Side-chain swaps in a nanobody against a DUF1858 domain-containing protein

The target was a DUF1858 domain-containing protein from Bacillota.

Target sequence: MSKVLKLNESILELVTRHPEAVDIMAGLGFHDITKPGMLQTAGRFMTLSKGMKLKRIELETVRLAFEQHGFGIIE

Starting nanobody, numbered sequentially rather than by an antibody scheme: QVQLVESGGGLVQAGGSLRLSCAASGRTGSILFFGWFRQAPGKERESVAAIRWNGDATHYADSVKGRFTISRDNSKNTVYLQMNSLKPEDTAVYYCAAVAFDDDSDDSADLYWGQGTQVTVSS

Co-folded model of the target and the binder:
């Protein structure tokens, strides 16, 4: 089964299921999630879709990075 | 920058209750989330509860669900942790944390930590 990224799931849920997502997100500019405690606070409520809006990162950029690591994207 | 001051810790018998407070000062308008963490001797720090600053969204660790309640008072920039039905396993230093935007830009956020307050639950 391929790995699936849901843009509206919490970042903590995504990272719990797929720990490799942390490095992918950091490479896209989401560096804050590596700070101690950030996943357990903000990551419970934030989603990739919200983070993309906040950081003004295009969906295509996110899609390409995750697809290179075997993820399929669900909006 | 944000400063956090915890209070309300202490010694309590098993089955008892305590209410922790975390008062925020400084650039409180930039706060996005609050969390309570705890660290018992010889253990790693663990998340206990979290709340989104603007709204009612909350989250709890499974070990405290139904016993602990996180809440906020907007007028006082204060977050609370009501701890009921306390167990010896809840003994730890409890820390408040706030997620807020960095002073230099809205592009990054940081965590600000309180000094911790000791909670000791005796049998």
């Amino acid at each position: 089964m391929s790995k699936v990224l849901k843009l509206n799931e919490s970042i903590l849920e995504l990272v719990t299921r797929h720990p490799e997502a942390v490095d992918i997100m950091a490479g896209l500019g989401f560096h804050d999630i590596t700070k101690p405690g950030m996943l357990q606070t903000a990551g419970r409520f934030m989603t990739l879709s919200k983070g993309m809006k906040l950081k003004r990162i295009e969906l295509e950029t996110v899609r390409l990075a995750f697809e290179q690591h075997g993820f399929g994207i669900i909006e | 920058q944000v400063q956090l001051v915890e209070s309300g810790g202490g010694l309590v018998q098993a089955g008892g209750s305590l209410r922790l407070s975390c008062a925020a000062s400084g650039r409180t308008g930039s706060i996005l989330f609050f969390g309570w963490f705890r660290q018992a001797p010889g253990k790693e720090r663990e998340s206990v509860a979290a709340i989104r600053w603007n709204g009612d969204a909350t989250h709890y660790a499974d070990s405290v669900k139904g016993r602990f309640t996180i809440s906020r008072d907007n007028s006082k920039n204060t977050v609370y942790l009501q701890m009921n039905s306390l167990k010896p396993e809840d003994t730890a230093v409890y820390y408040c944390a706030a997620v807020a935007f960095d002073d230099d830009s809205d592009d990054s956020a940081d965590l600000y930590w309180g000094q911790g307050t000791q909670v000791t639950v005796s049998s």

All structures and binding effects described here were predicted by computation, and none was measured in a laboratory.

The first trial swapped the nanobody's Ala50 to Gly, Ser108 to Thr and Leu111 to Phe, and the predicted effect was strongly negative. Ala50, in CDR2, had rested against the target's Phe45. In CDR3, Leu111 had covered the target's Gly37 and Met38, while Ser108 only grazed its Asp32 and Lys55. The variant had no reliable bound structure, so no single swap could be blamed. The starting design remained the reference, the best design so far and the base for further swaps.

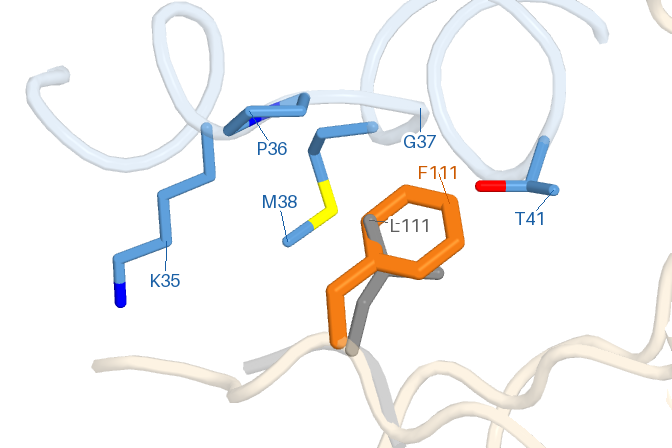
Leu111 to Phe, laid onto the earlier pose near target Gly37 and Met38, with the old side chain gray, the new one orange and target residues blue. Here and below, any dashes link polar atoms that lie close in one sampled model; the description keeps to bonds found in a majority of the models.

Swapping Phe33 to Trp and Ala50 to Val also had a large negative predicted effect. Phe33, in CDR1, had lain across a nonpolar patch formed by the target's Ala42, Phe45 and Met46, and Ala50 met the same Phe45. Enlarging both may have crowded that patch, although no dependable pose emerged to show it.

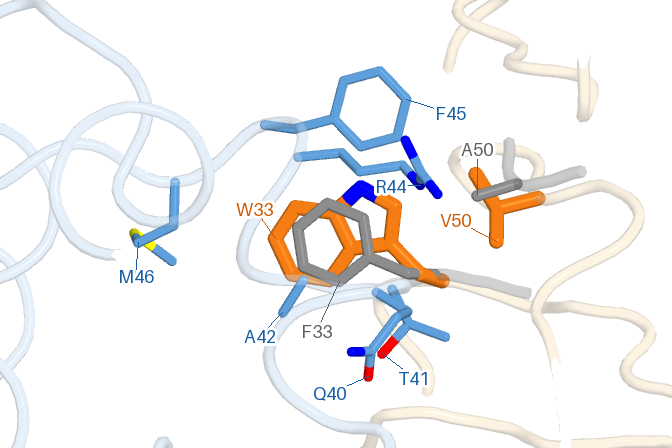
Phe33 to Trp and Ala50 to Val, with target Ala42, Phe45 and Met46.

The third trial changed CDR2 alone, with Ala50 to Val, Arg52 to Ile and His59 to Asn. The predicted effect was sharply negative. Isoleucine removed a positive charge close to the target's Lys50, which might have been expected to help. However, the trial also replaced the histidine that lay against the target's Arg44 and hydrogen-bonded to it. The variant could not be placed with confidence, and these influences stayed entangled.

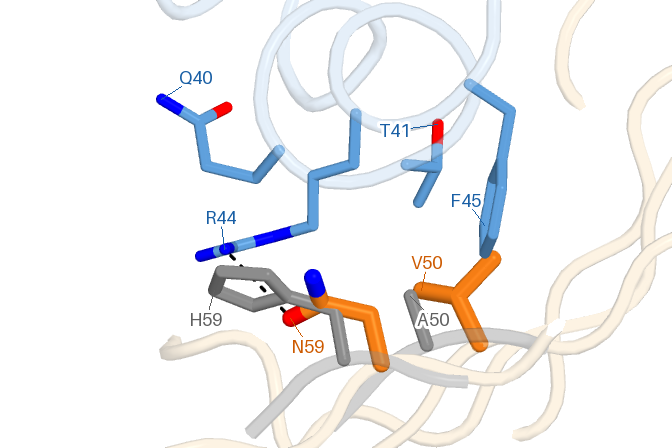
Ala50 to Val and His59 to Asn, beside target Arg44 and Phe45.

For Phe33 to Asn, made alone, the predicted effect was negative. Asparagine still reached the target's Ala42 but lost Phe45 and Met46, and a new contact between the nanobody's Leu111 and the target's Thr41 did not compensate. A short, polar amide was probably a poor substitute for a ring that could cover aromatic and methionine side chains together. The reference stood.

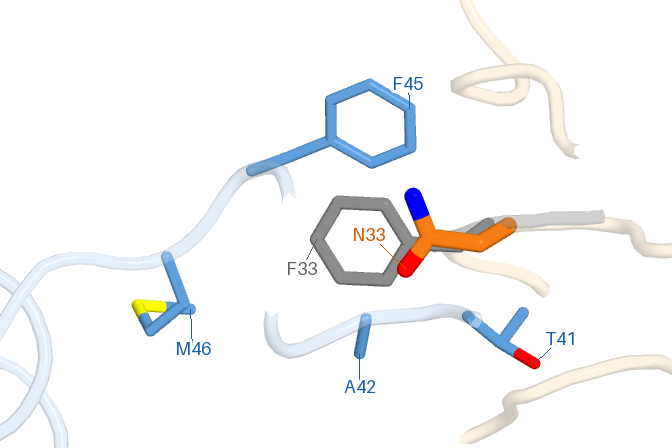
Phe33 to Asn, with target Ala42, Phe45 and Met46.

The fifth trial paired Asp107 to Gly with Leu111 to Ile, and here the predicted effect was positive. Residue 107 hydrogen-bonded to the target's Lys55 through its backbone, so the bond survived removal of the side chain. Isoleucine, like leucine, covered the target's Gly37 and Met38. Nearby, the nanobody's Ala109 settled against the target's Asp32, and its Val99 gained a contact with the target's Thr41 while framework Phe37 lost one. CDR3 may have seated more closely, though neither swap could be credited separately. Both entered the reference.

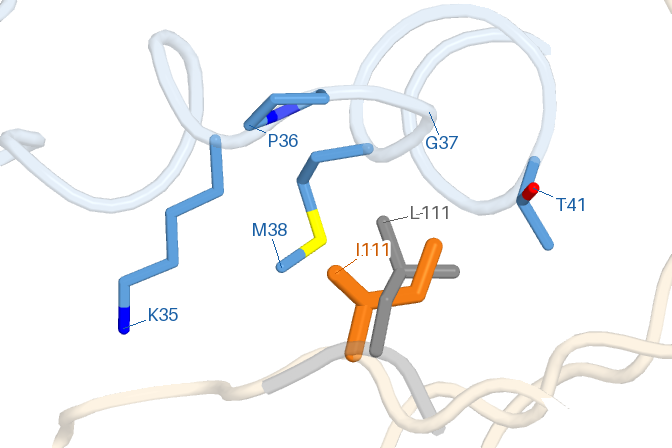
Leu111 to Ile, near target Gly37, Met38 and Thr41.

Arg52 to Lys had an essentially neutral predicted effect. Lysine picked up a contact with the target's Phe45 but left a positive charge near the target's Lys50, just as arginine had. The reference kept Arg52.

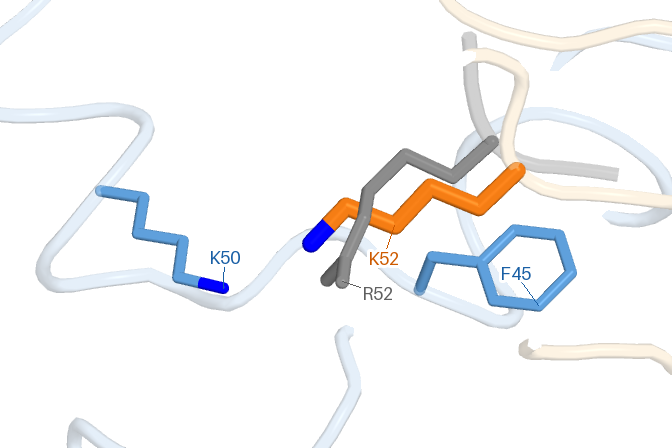
Arg52 to Lys, with target Phe45 and Lys50.

When Phe33 to Gln was combined with His59 to Trp, the predicted effect was strongly negative. Glutamine hydrogen-bonded to the backbone of the target's Thr41 and touched that residue and Phe45, but gave up Ala42 and Met46. Tryptophan stayed against the target's Arg44 without histidine's hydrogen bond. Elsewhere, the nanobody's Phe37 and Ile111 gained contact with Thr41, while its Ala109 lost side-to-side contact with Asp32. The additions around Thr41 apparently could not repay what was lost.

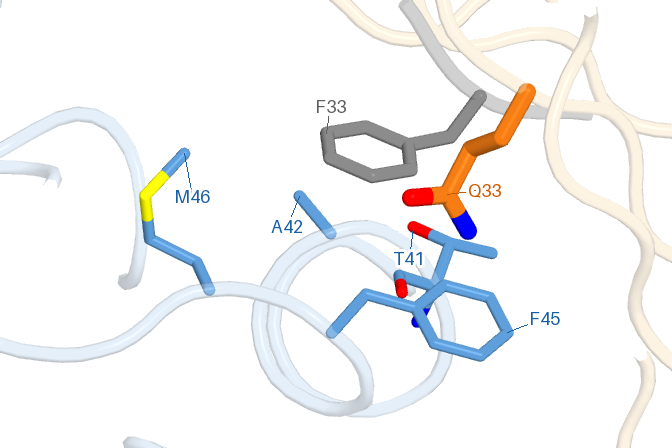
Phe33 to Gln, with target Thr41, Ala42, Phe45 and Met46.

The eighth trial, Phe33 to Ile with Ala50 to Tyr, was likewise negative by a wide predicted margin. It removed one ring from beside the target's Phe45 and introduced another where only a methyl group had been. No trustworthy pose resulted. Tyrosine may have been too bulky, but the loss of Phe33 could also have been responsible.

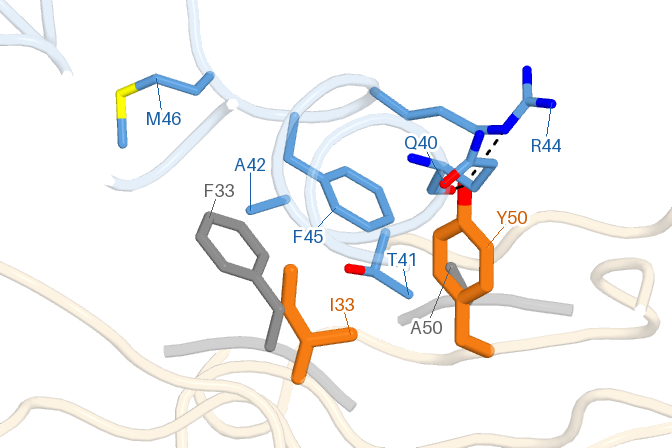
Phe33 to Ile and Ala50 to Tyr, near target Ala42, Arg44, Phe45 and Met46.

A large negative predicted effect followed from Phe33 to Leu and Asp110 to Asn. Leucine met the target's Thr41, Ala42 and Phe45 but missed Met46. In CDR3, the salt bridge from Asp110 to the target's Lys35 became a neutral hydrogen bond. The nanobody's Val99 also withdrew from the target's Thr41 and Ala42, and its Ala109 no longer pressed on Asp32, although its Phe37 regained Thr41. Reduced nonpolar coverage and the lost charge pair were both plausible causes.

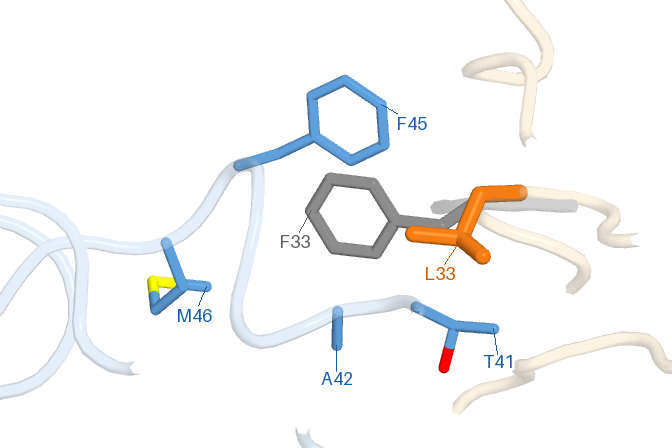
Leucine in place of Phe33, with target Thr41, Ala42, Phe45 and Met46.

The tenth trial swapped Val99 to Leu, Ala109 to Glu and Asp110 to Val, with a strongly negative predicted effect. Val99 had nestled among the target's Met38, Thr41 and Ala42, where leucine may have lacked room. Glutamate brought a negative charge toward the target's Asp32, and valine at 110 could not pair with its Lys35. Without a credible pose, these liabilities could not be weighed against one another.

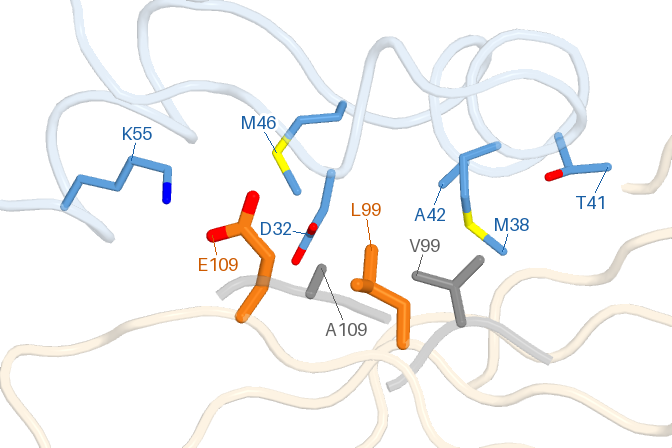
Val99 to Leu and Ala109 to Glu, near target Asp32, Met38, Thr41 and Ala42.

Ala109 to Asn was then tried alone, and its predicted effect was strongly negative. Alanine had lain against the target's Asp32 while its backbone hydrogen-bonded to Asp32 and Lys35. Asparagine could in principle have kept those bonds, yet the variant found no convincing placement. The side chain evidently mattered, although the contacts did not reveal why.

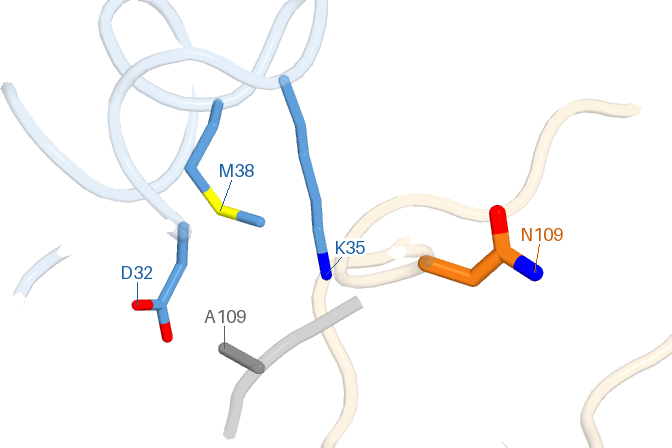
Ala109 to Asn, laid onto the earlier pose beside target Asp32, Lys35 and Met38.

With Ala109 to Leu, the predicted effect was positive. Leucine preserved the backbone bonds to the target's Asp32 and Lys35, stayed against Asp32 and extended to Met38. Leucine and asparagine have similar branched shapes, so the contrast suggested that this site rewarded nonpolar surface against the methionine and tolerated an amide poorly. Leu109 was carried into the reference.

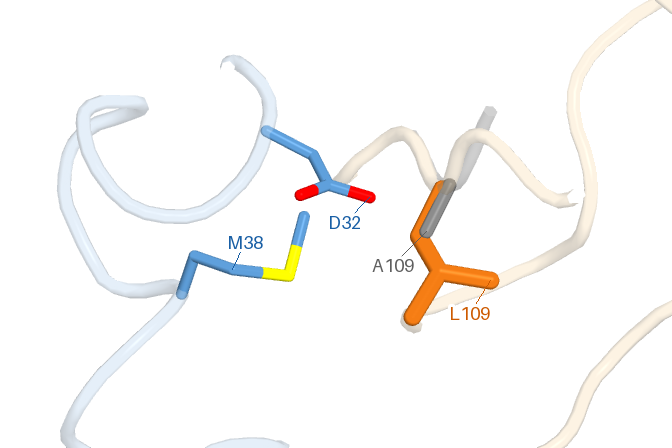
Ala109 to Leu, with target Asp32 and Met38.

The thirteenth trial joined Phe33 to Lys with Ser108 to Asn, and the predicted effect was heavily negative. Lysine put a charge at the position facing the target's Ala42, Phe45 and Met46, whereas Ser108 had only brushed its Asp32 and Lys55. The modelled pose was too uncertain to interpret.

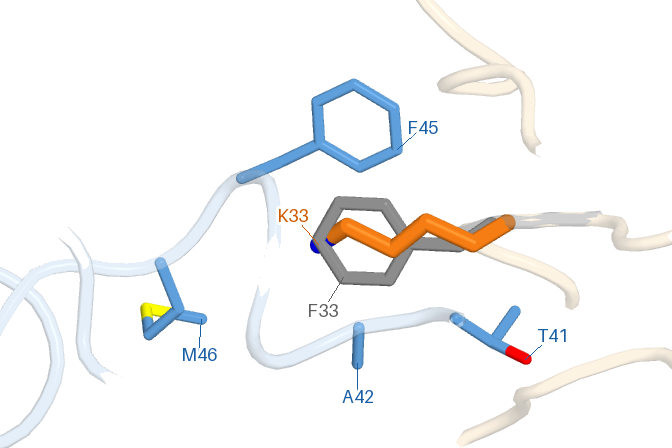
Phe33 to Lys, with target Ala42, Phe45 and Met46.

Phe33 to Pro, again with Ser108 to Asn, gave a negative predicted effect, though a milder one. Proline touched the target's Thr41, Ala42 and Phe45 but not Met46, and Asn108 gained a hydrogen bond to its Lys55. Because this variant and the preceding one differed only at position 33, lysine was the poorer choice there, presumably because burying a charge was costly. Neither displaced the reference.

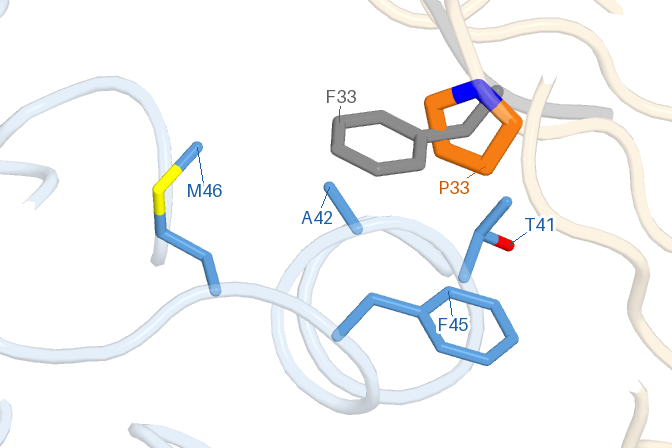
Phe33 to Pro, with target Thr41, Ala42, Phe45 and Met46.

Arg52 to Lys was repeated on the updated reference, and again the predicted effect was negligible. This time arginine touched the target's Phe45 and lysine did not, while both stayed near the target's Lys50. That Phe45 contact had now come and gone with little consequence, suggesting it was marginal. Arg52 was retained.

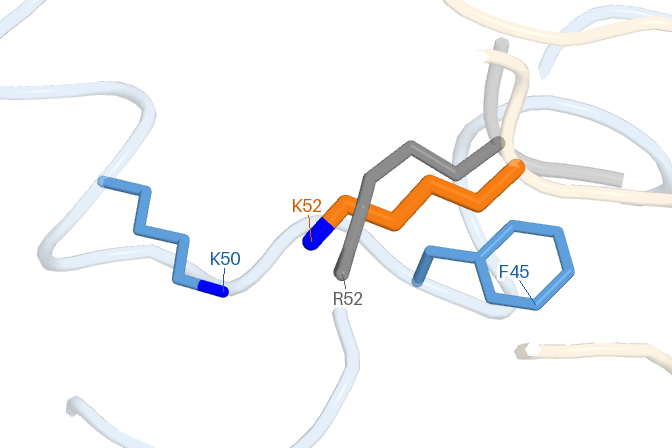
Arg52 to Lys, beside target Phe45 and Lys50.

The sixteenth trial swapped Phe34 to Tyr, Phe101 to Leu and Asp106 to Ser, for a positive predicted effect. Residue 34, in CDR1, only skimmed the target's Thr41 in either form. In CDR3, Leu101 took over phenylalanine's contact with the target's Leu54, and Ser106 lightly touched Leu54 as well as Lys55, which aspartate had also grazed. Such small differences did not explain the gain or single out a swap. All three were kept.

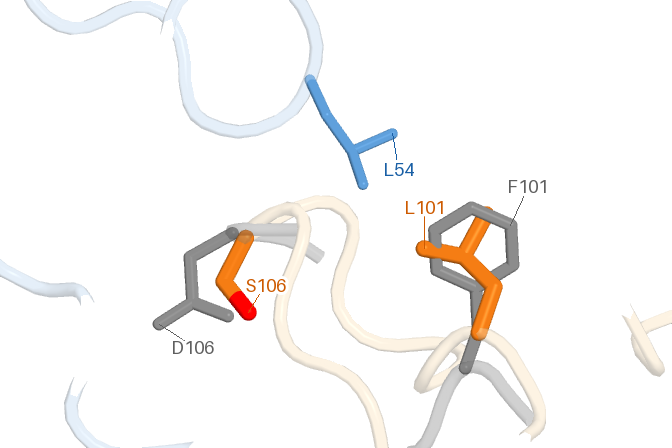
Phe101 to Leu and Asp106 to Ser, with target Leu54.

That reference was the best design overall, with a confidently modelled interface and a large positive predicted effect relative to the start. It carried Tyr34, Leu101, Ser106, Gly107, Leu109 and Ile111.

Final nanobody: QVQLVESGGGLVQAGGSLRLSCAASGRTGSILFYGWFRQAPGKERESVAAIRWNGDATHYADSVKGRFTISRDNSKNTVYLQMNSLKPEDTAVYYCAAVALDDDSSGSLDIYWGQGTQVTVSS

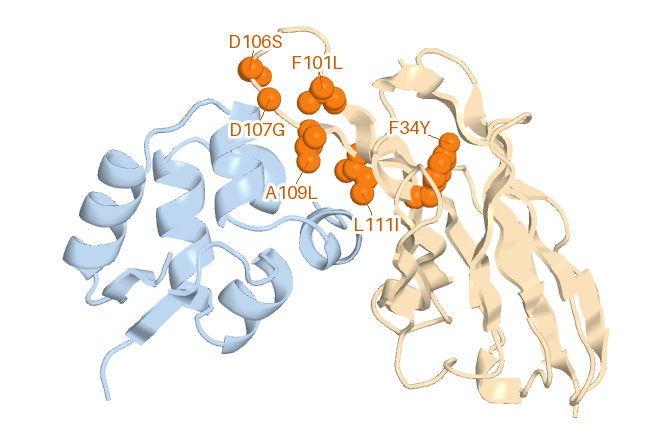
The final complex, with the target pale blue, the nanobody pale orange and side chains differing from the start as orange spheres.

Taken together, the predictions favored nonpolar coverage of the target held in place by polar contacts. The clearest preferences were for Phe at nanobody position 33, spanning the target's Ala42, Phe45 and Met46, and Leu at 109, reaching its Met38. The best design added aliphatic side chains at 99, 101 and 111 against the target's Met38, Thr41, Ala42, Leu54 and Gly37, small alanines at 50 and 57 against its Phe45, and framework Phe37 and Trp113 over its Gly37. Polar support came from the nanobody's Ser47 and His59 bonding to the target's Arg44, from Asp110 pairing with Lys35, and from the backbone at 107 and 109. Position 52 accepted Arg or Lys, and the aspartates at 106 and 107 were dispensable.

The predictions argued against an amide at 109 and against replacing Phe33, since every variant lacking it fell behind. They also disfavored changing Ala50, His59, Val99 or Asp110, although those swaps were only tried alongside others and the evidence against each was weaker.